Side chain by side chain: a minibinder against a PRD domain

A tyrosine on one of the target's helices offers a binder both an aromatic ring and a hydrogen-bonding hydroxyl, with methionine, histidine and arginine nearby. The target is a PRD domain-containing protein from Leuconostoc mesenteroides, and its partner is an 80-residue helical minibinder. Every structure and outcome here is a computed prediction, not a laboratory measurement.

Target sequence: MTQLIESALTLIRHDLLPDIDSSNLNYQRLIVHLRFFVDRLLDESHIQKGENSFDNVMSQHLSESLQKRYTSSYQCAQRVINYFEKQTKQKTGVNEQVYLTMHLQRIVDSSI

Starting binder: SDLEDIMIKVALKFPDLSPDLFLLFIRVINKIYDKLIDDDDDDDDDEEVYEKIVDKVEELIEEADDEEELEEAFERFINN

The predicted pose of the binder on its target:
Amino acid sequence: MTQLIESALTLIRHDLLPDIDSSNLNYQRLIVHLRFFVDRLLDESHIQKGENSFDNVMSQHLSESLQKRYTSSYQCAQRVINYFEKQTKQKTGVNEQVYLTMHLQRIVDSSI
Amino acid sequence: SDLEDIMIKVALKFPDLSPDLFLLFIRVINKIYDKLIDDDDDDDDDEEVYEKIVDKVEELIEEADDEEELEEAFERFINN
Repeated sequence: MTQLIESALTLIRHDLLPDIDSSNLNYQRLIVHLRFFVDRLLDESHIQKGENSFDNVMSQHLSESLQKRYTSSYQCAQRVINYFEKQTKQKTGVNEQVYLTMHLQRIVDSSI
Repeated sequence: SDLEDIMIKVALKFPDLSPDLFLLFIRVINKIYDKLIDDDDDDDDDEEVYEKIVDKVEELIEEADDEEELEEAFERFINN
């Protein structure tokens, strides 16, 4: 767990948030968010509801829009997810990609 | 201009939700948007649509003291 989160934070600092540090409240919230993300990824029972066709279609459309409009946050989230999927050998739904991208973008917007 | 662009802007305006509640929130935004388009208010531009959706979301959030009540408010709105 701790090694996964530290590696993800290194990726995020390198790709998206180079000036954020451990004294920033948004950085502490990001750590909590990433821990919950990994917990959900390891808990198969928590992921079963992504089978609704509306949620899947809408999440896919949102993912495409995020990739176009918030490219840096989207690419950063994708690299983090790719890392987590490789380490846990679990697959991530597109809804989780959208959710993480939007969380990262909220931090970007607040870091002016 | 697009529904998805508006949804993203609205979702970014509001604090983090749990992942399950986030999916429900997306359905709420979609329903508000559909109602606005159906009301024949064709002269609204994207910014006016955005602001009307934000206003309605703020009403729903104000009804709830915690995430459980917020989930119930969203479900009531979607189902009615």

Each step alters the baseline, the best design so far. We begin with M7A, in the binder's first helix, where Met7 lies against target Met58 and Leu62. The binder bearing M7A is predicted to underperform the baseline. Ala7 makes no lasting contact, probably because a methyl group cannot reach this hydrophobic patch.

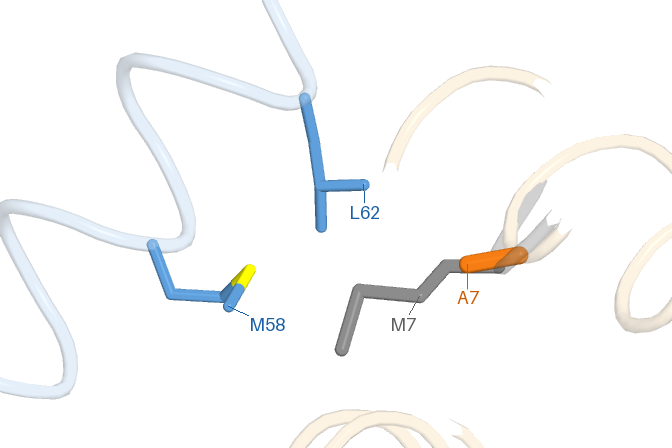
M7A beside target Met58 and Leu62, with the old side chain gray, the new one orange and target residues blue. The close-ups each come from a single predicted structure, whose polar contacts are dashed; the text follows the consensus of the predictions, so the two can differ.

Step two is E4I/M7A/K9L. Binder Glu4 hydrogen-bonds to target His61 and touches Leu62, Met7 meets Met58 and Leu62, and Lys9 grazes Tyr70. With these changes in place, predicted binding is weaker. Ile4 meets target Met58, His61 and Leu62, Leu9 still only grazes Tyr70, and Ala7 again loses contact. Since M7A is costly alone, we cannot judge its companions.

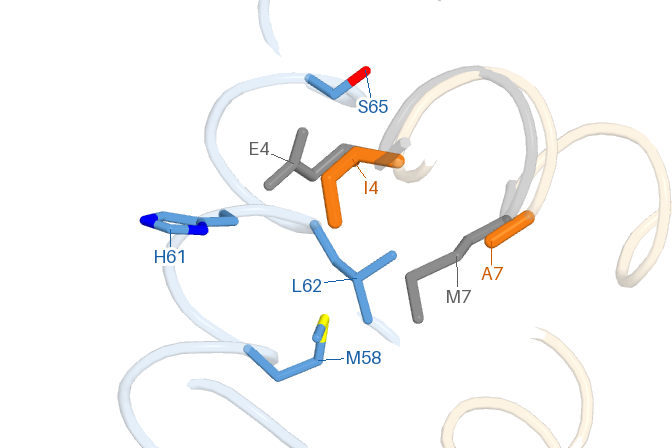
E4I and M7A near target Met58, His61, Leu62 and Ser65.

Step three is I8K/L17M. Binder Ile8 nestles among target Leu62, Ser65, Leu66, Tyr70 and Met102, while the backbone of loop residue Leu17 hydrogen-bonds to target Tyr99. The variant is expected to bind more weakly. The binder shifts, Lys8 forms a salt bridge with target Asp109, and Met17 makes only glancing contacts. The ion pair probably does not repay the lost hydrophobic packing.

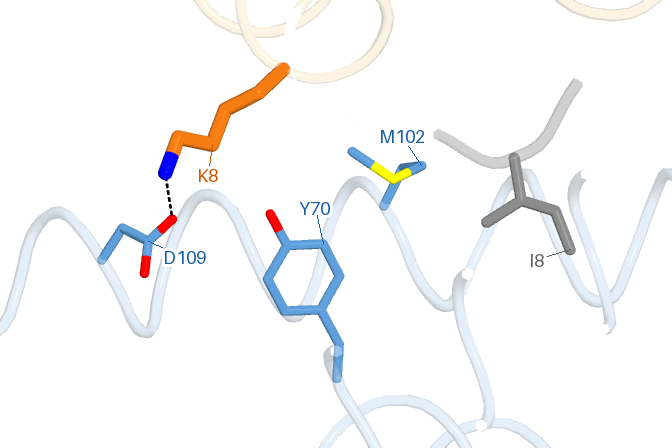
I8K with target Tyr70, Met102 and Asp109, the old binder laid onto the new pose.

Step four, F22H, is in the binder's second helix, where Phe22 rests on target Val98 and Tyr99. F22H yields a tighter binder in the prediction and is kept. His22 stays on Tyr99 and trades Val98 for Met102. A smaller, more polar ring may fit better beside the tyrosine.

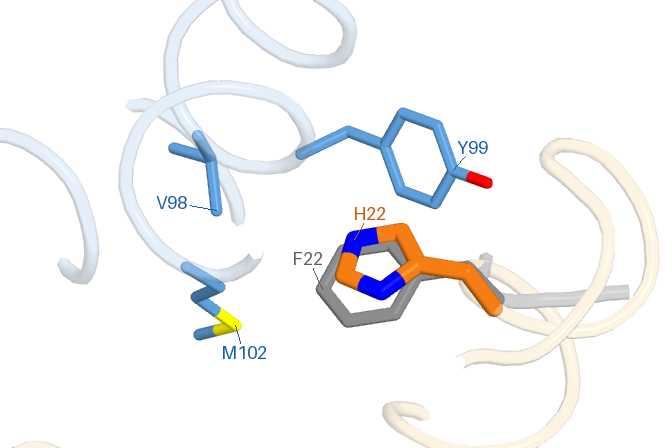
F22H beside target Val98, Tyr99 and Met102.

Step five is A11R/L12Y/R27G. Binder Ala11 touches target Met102 and bonds through its backbone to Arg106. Leu12 meets target Tyr70, Met102 and Gln105, and Arg27 touches target Phe54 and pairs with Asp55. With these changes, predicted binding falls sharply, and no reliable placement emerges. Crowding at positions 11 and 12 could be responsible, as could glycine weakening a helix.

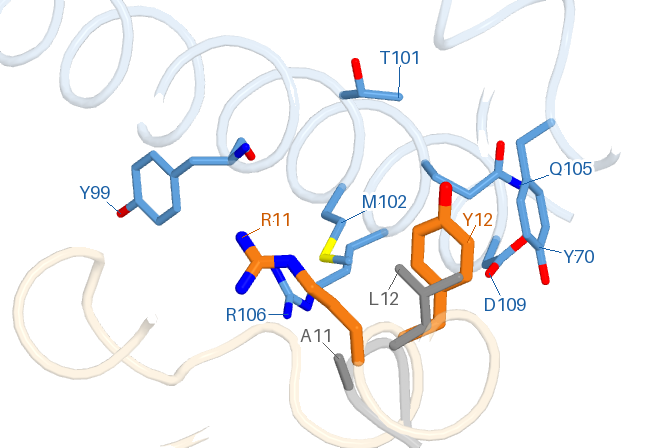
L12Y and A11R laid onto the earlier pose, near target Tyr70, Met102, Gln105 and Arg106.

Step six is I8Y/D16S/H22F. Binder Ile8 occupies its largely hydrophobic niche, Asp16 hydrogen-bonds to target His33 and His103 and pairs with Arg106, and His22 touches target Tyr99 and Met102. When these changes are introduced, the modelled complex is much weaker. Tyr8 remains in the niche and hydrogen-bonds to target Ser65, but Ser16 loses the aspartate's polar links. That loss probably adds to the cost of undoing F22H.

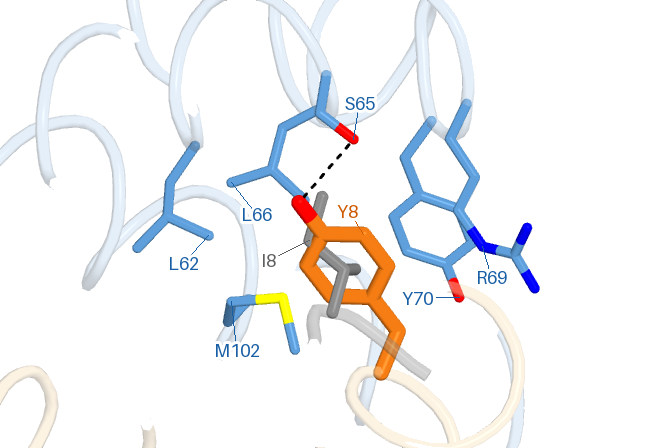
I8Y among target Leu62, Ser65, Leu66, Arg69, Tyr70 and Met102.

Step seven is E4I/P19F/E72K. Binder Glu4 contacts target His61 and Leu62, Pro19 lies on target Arg40 and Tyr99, and Glu72, in the fourth helix, has no lasting partner. This binder is predicted to outperform the baseline, and replaces it. The pose shifts: Ile4 meets target Leu62, Ser65, Leu66 and Tyr70, and Met7 moves onto target Val98 and Met102. Phe19 keeps the proline's partners and adds target Asn95, Glu96 and a backbone hydrogen bond to Tyr99. Lys72 stays off the interface. Broader nonpolar packing plausibly explains the gain, though no single change can be credited.

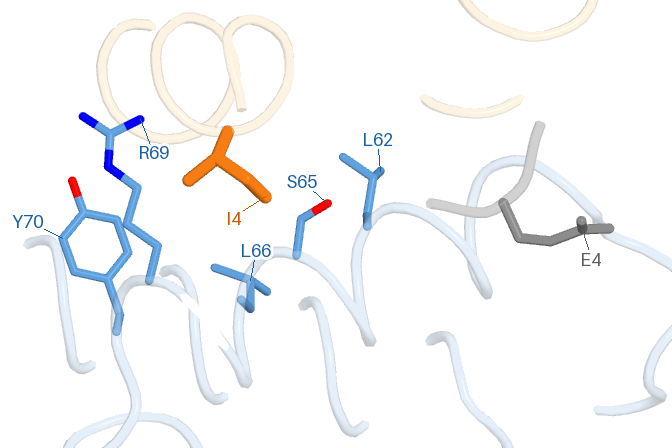
E4I with target Leu62, Ser65, Leu66, Arg69 and Tyr70, the old binder laid onto the new pose.

Step eight is I8S/A11G/L23M. Binder Ile8 now touches target Met102 and Gln105, Ala11 touches Met102 and Arg106, and Leu23 touches Asn95. With these changes in place, computed binding is weaker. Met23 keeps its partner, but Ser8 and Gly11 only skim the target. Both remove nonpolar surface and may also loosen the helix.

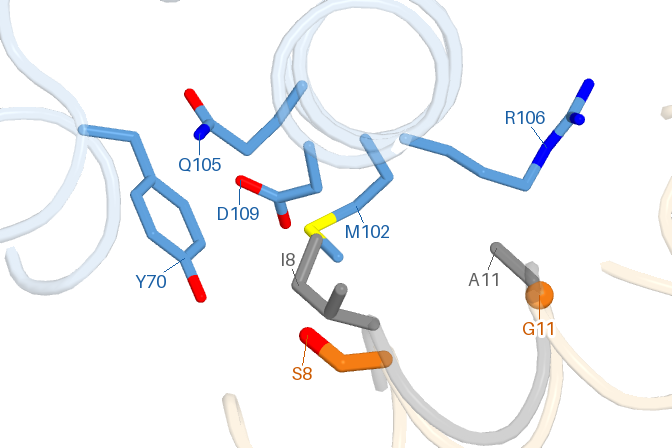
I8S and A11G near target Tyr70, Met102, Gln105 and Arg106.

Step nine is D5Y/S18L. Binder Asp5 forms a salt bridge with target Arg69, and Ser18, in the loop, brushes target Tyr99. The variant is expected to bind far more weakly, and its position is uncertain. Losing the ion pair and crowding the loop are both possible causes.

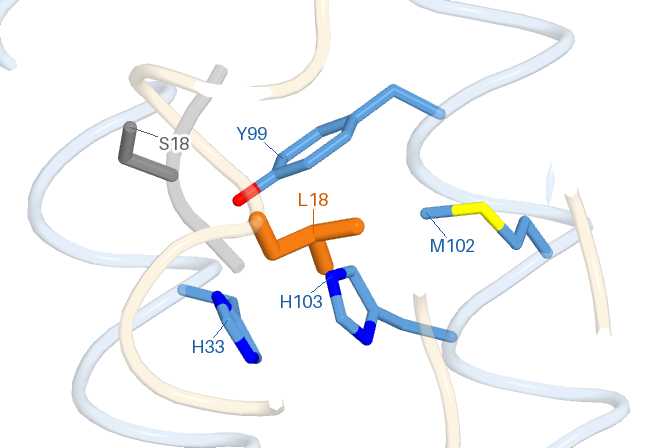
S18L laid onto the earlier pose, near target His33, Tyr99, Met102 and His103.

Step ten is A11P/L23F. Binder Ala11 sits against target Met102 and Arg106, and Leu23 against Asn95. The pair is predicted to yield a much looser binder, with no dependable pose. Proline lacks the amide hydrogen a helix needs and is a natural suspect, but the bulkier Phe23 may contribute.

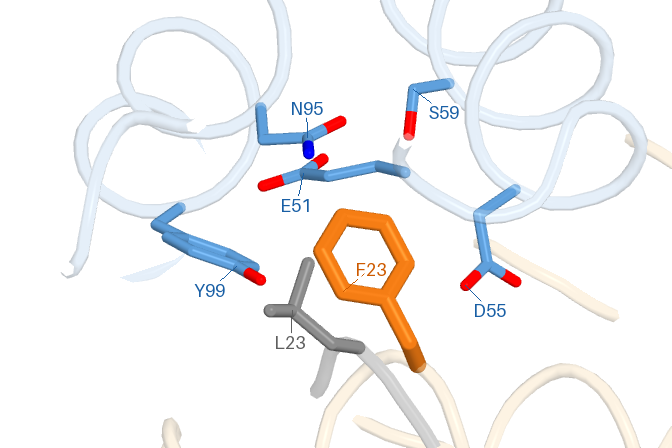
L23F near target Asp55, Ser59, Asn95 and Tyr99.

Step eleven is M7P/L12V/L17A. Binder Met7 contacts target Leu62, Val98 and Met102, Leu12 contacts Arg106, and the Leu17 backbone bonds to Tyr99 and His103. With these changes, predicted binding falls. Val12 keeps its contact, but Pro7 loses target Val98, Ala17 loses His103, and binder Pro15 loses its backbone bond to Arg106. Both helix and loop may be less well seated.

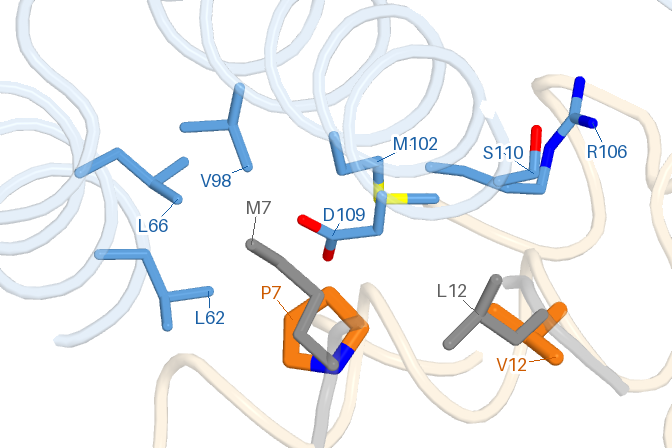
M7P and L12V near target Leu62, Val98, Met102 and Arg106.

Step twelve, L3A, shortens a binder leucine that leans on target Leu62. When it is introduced, the modelled complex is weaker. Ala3 scarcely reaches Leu62, which suggests that the leucine supplies useful hydrophobic cover in this baseline.

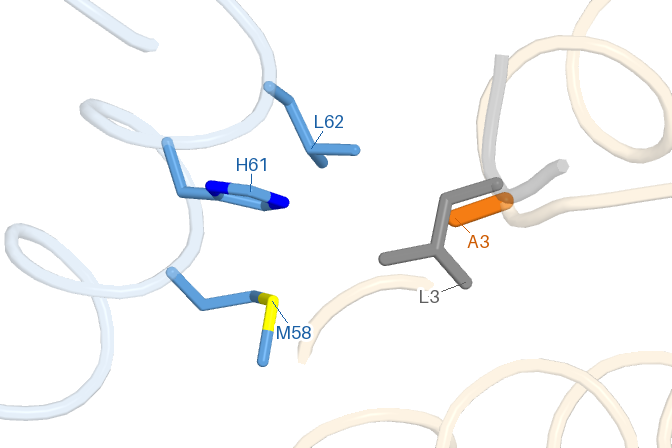
L3A beside target Met58, His61 and Leu62.

Step thirteen is L17Y, at the binder residue whose backbone bonds to target Tyr99 and His103. The binder bearing L17Y is predicted to underperform the baseline. Tyr17 keeps both bonds and adds packing against target Tyr99, Met102 and His103, yet binder Pro15 again loses its bond to Arg106. The ring may displace the loop, so added contact need not mean a better fit.

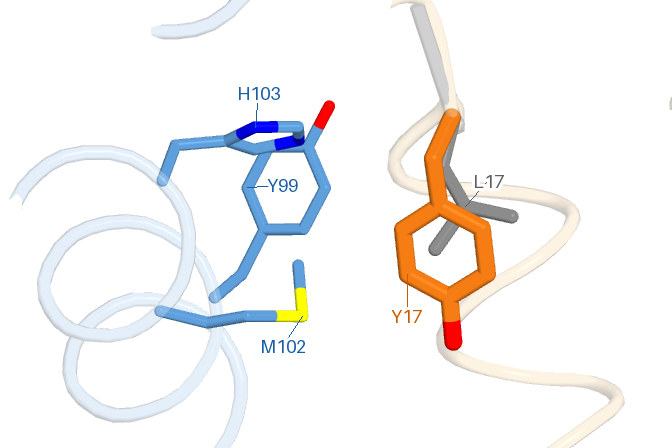
L17Y beside target Tyr99, Met102 and His103.

Step fourteen is D45S/F77V. Neither binder Asp45, in a loop, nor Phe77, in the fourth helix, has a lasting target contact. With both changes in place, predicted binding is stronger, and they are carried forward. The new residues also stay off the interface, while binder Leu3 and Met7 lose touch with target Leu62. The contacts do not explain this gain.

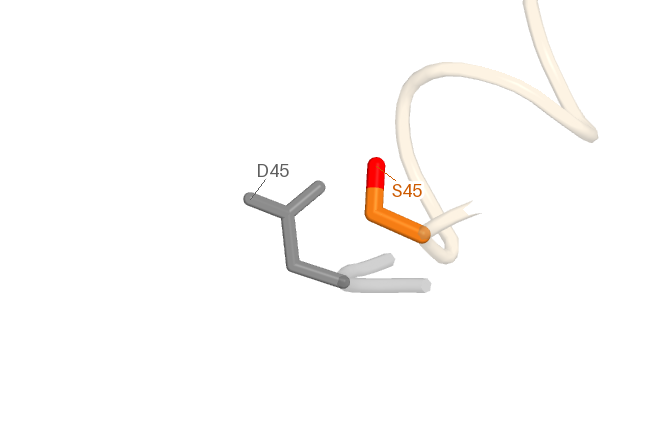
D45S, with no target residue close enough to be drawn.

Step fifteen is P15V. Binder Pro15 rests against target Arg29 and Arg106, and its backbone hydrogen-bonds to His33 and Arg106. With P15V in place, computed binding falls steeply. Val15 touches target Met102, His103 and Arg106 and bonds to His103 instead, while binder Ile8 loses its packing. Proline's rigidity probably holds a loop shape that also positions the first helix.

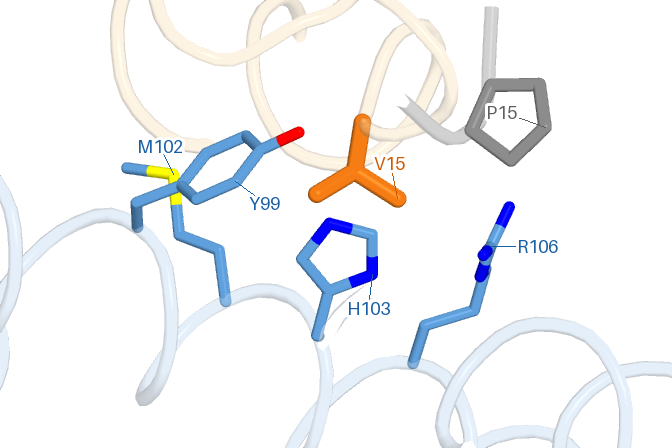
P15V with target Tyr99, Met102, His103 and Arg106, the old binder laid onto the new pose.

Step sixteen is L12E, where binder Leu12 lies against target Arg106. The variant is expected to bind far more weakly, and no trustworthy pose is found. Glutamate might seem a good partner for arginine, but it removes nonpolar surface and may be repelled by nearby target Asp109.

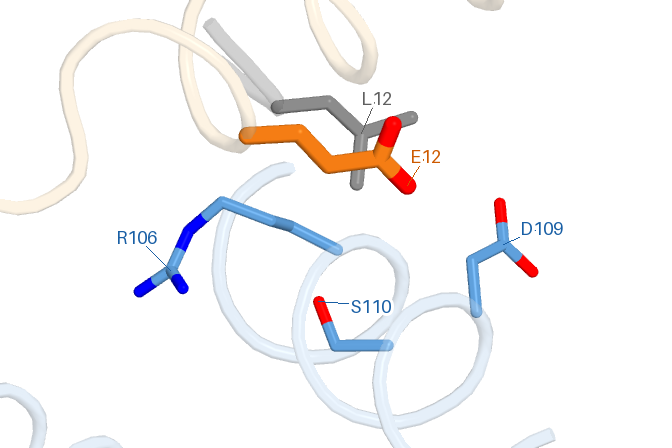
L12E laid onto the earlier pose, near target Arg106, Asp109 and Ser110.

The best design overall comes from step fourteen. It carries E4I/P19F/F22H/D45S/E72K/F77V and is predicted to bind far better than the start, with a confidently modelled interface.

Final binder: SDLIDIMIKVALKFPDLSFDLHLLFIRVINKIYDKLIDDDDDDDSDEEVYEKIVDKVEELIEEADDEEELEKAFERVINN

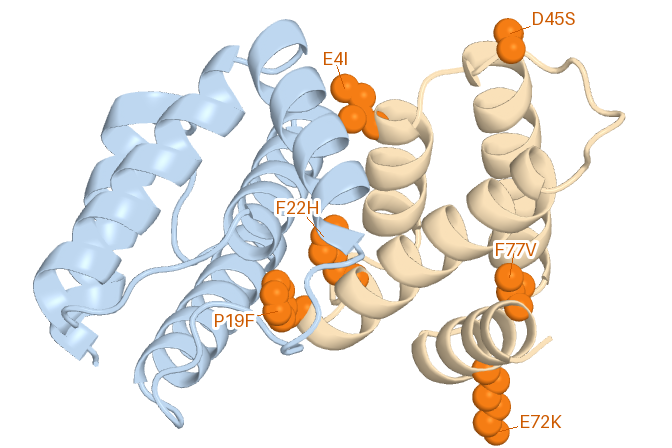
The final complex, with the target pale blue, the binder pale orange and side chains that differ from the start as orange spheres.

For this target, the predictions favor a nonpolar face on the binder's first helix. Ile4, Met7, Ile8, a small Ala11 and Leu12 cover the target from Leu62, Leu66 and Tyr70 across to Met102 and Arg106, while binder Asp5 pairs with target Arg69. In the loop, they favor Pro15 and Leu17, whose backbones bond to target His33, Arg106, Tyr99 and His103, with an acidic Asp16 facing target Arg29. In the second helix, they favor the rings of Phe19 and His22 around target Tyr99, although only His22 is tested alone.

The predictions argue most directly against alanine at binder positions 3 and 7, glutamate at 12, valine at 15 and tyrosine at 17. Less certainly, because these changes come in groups, they advise against proline or glycine in the contact helices, a charged, polar or bulky replacement for Ile8, and giving up the aspartates at 5 and 16.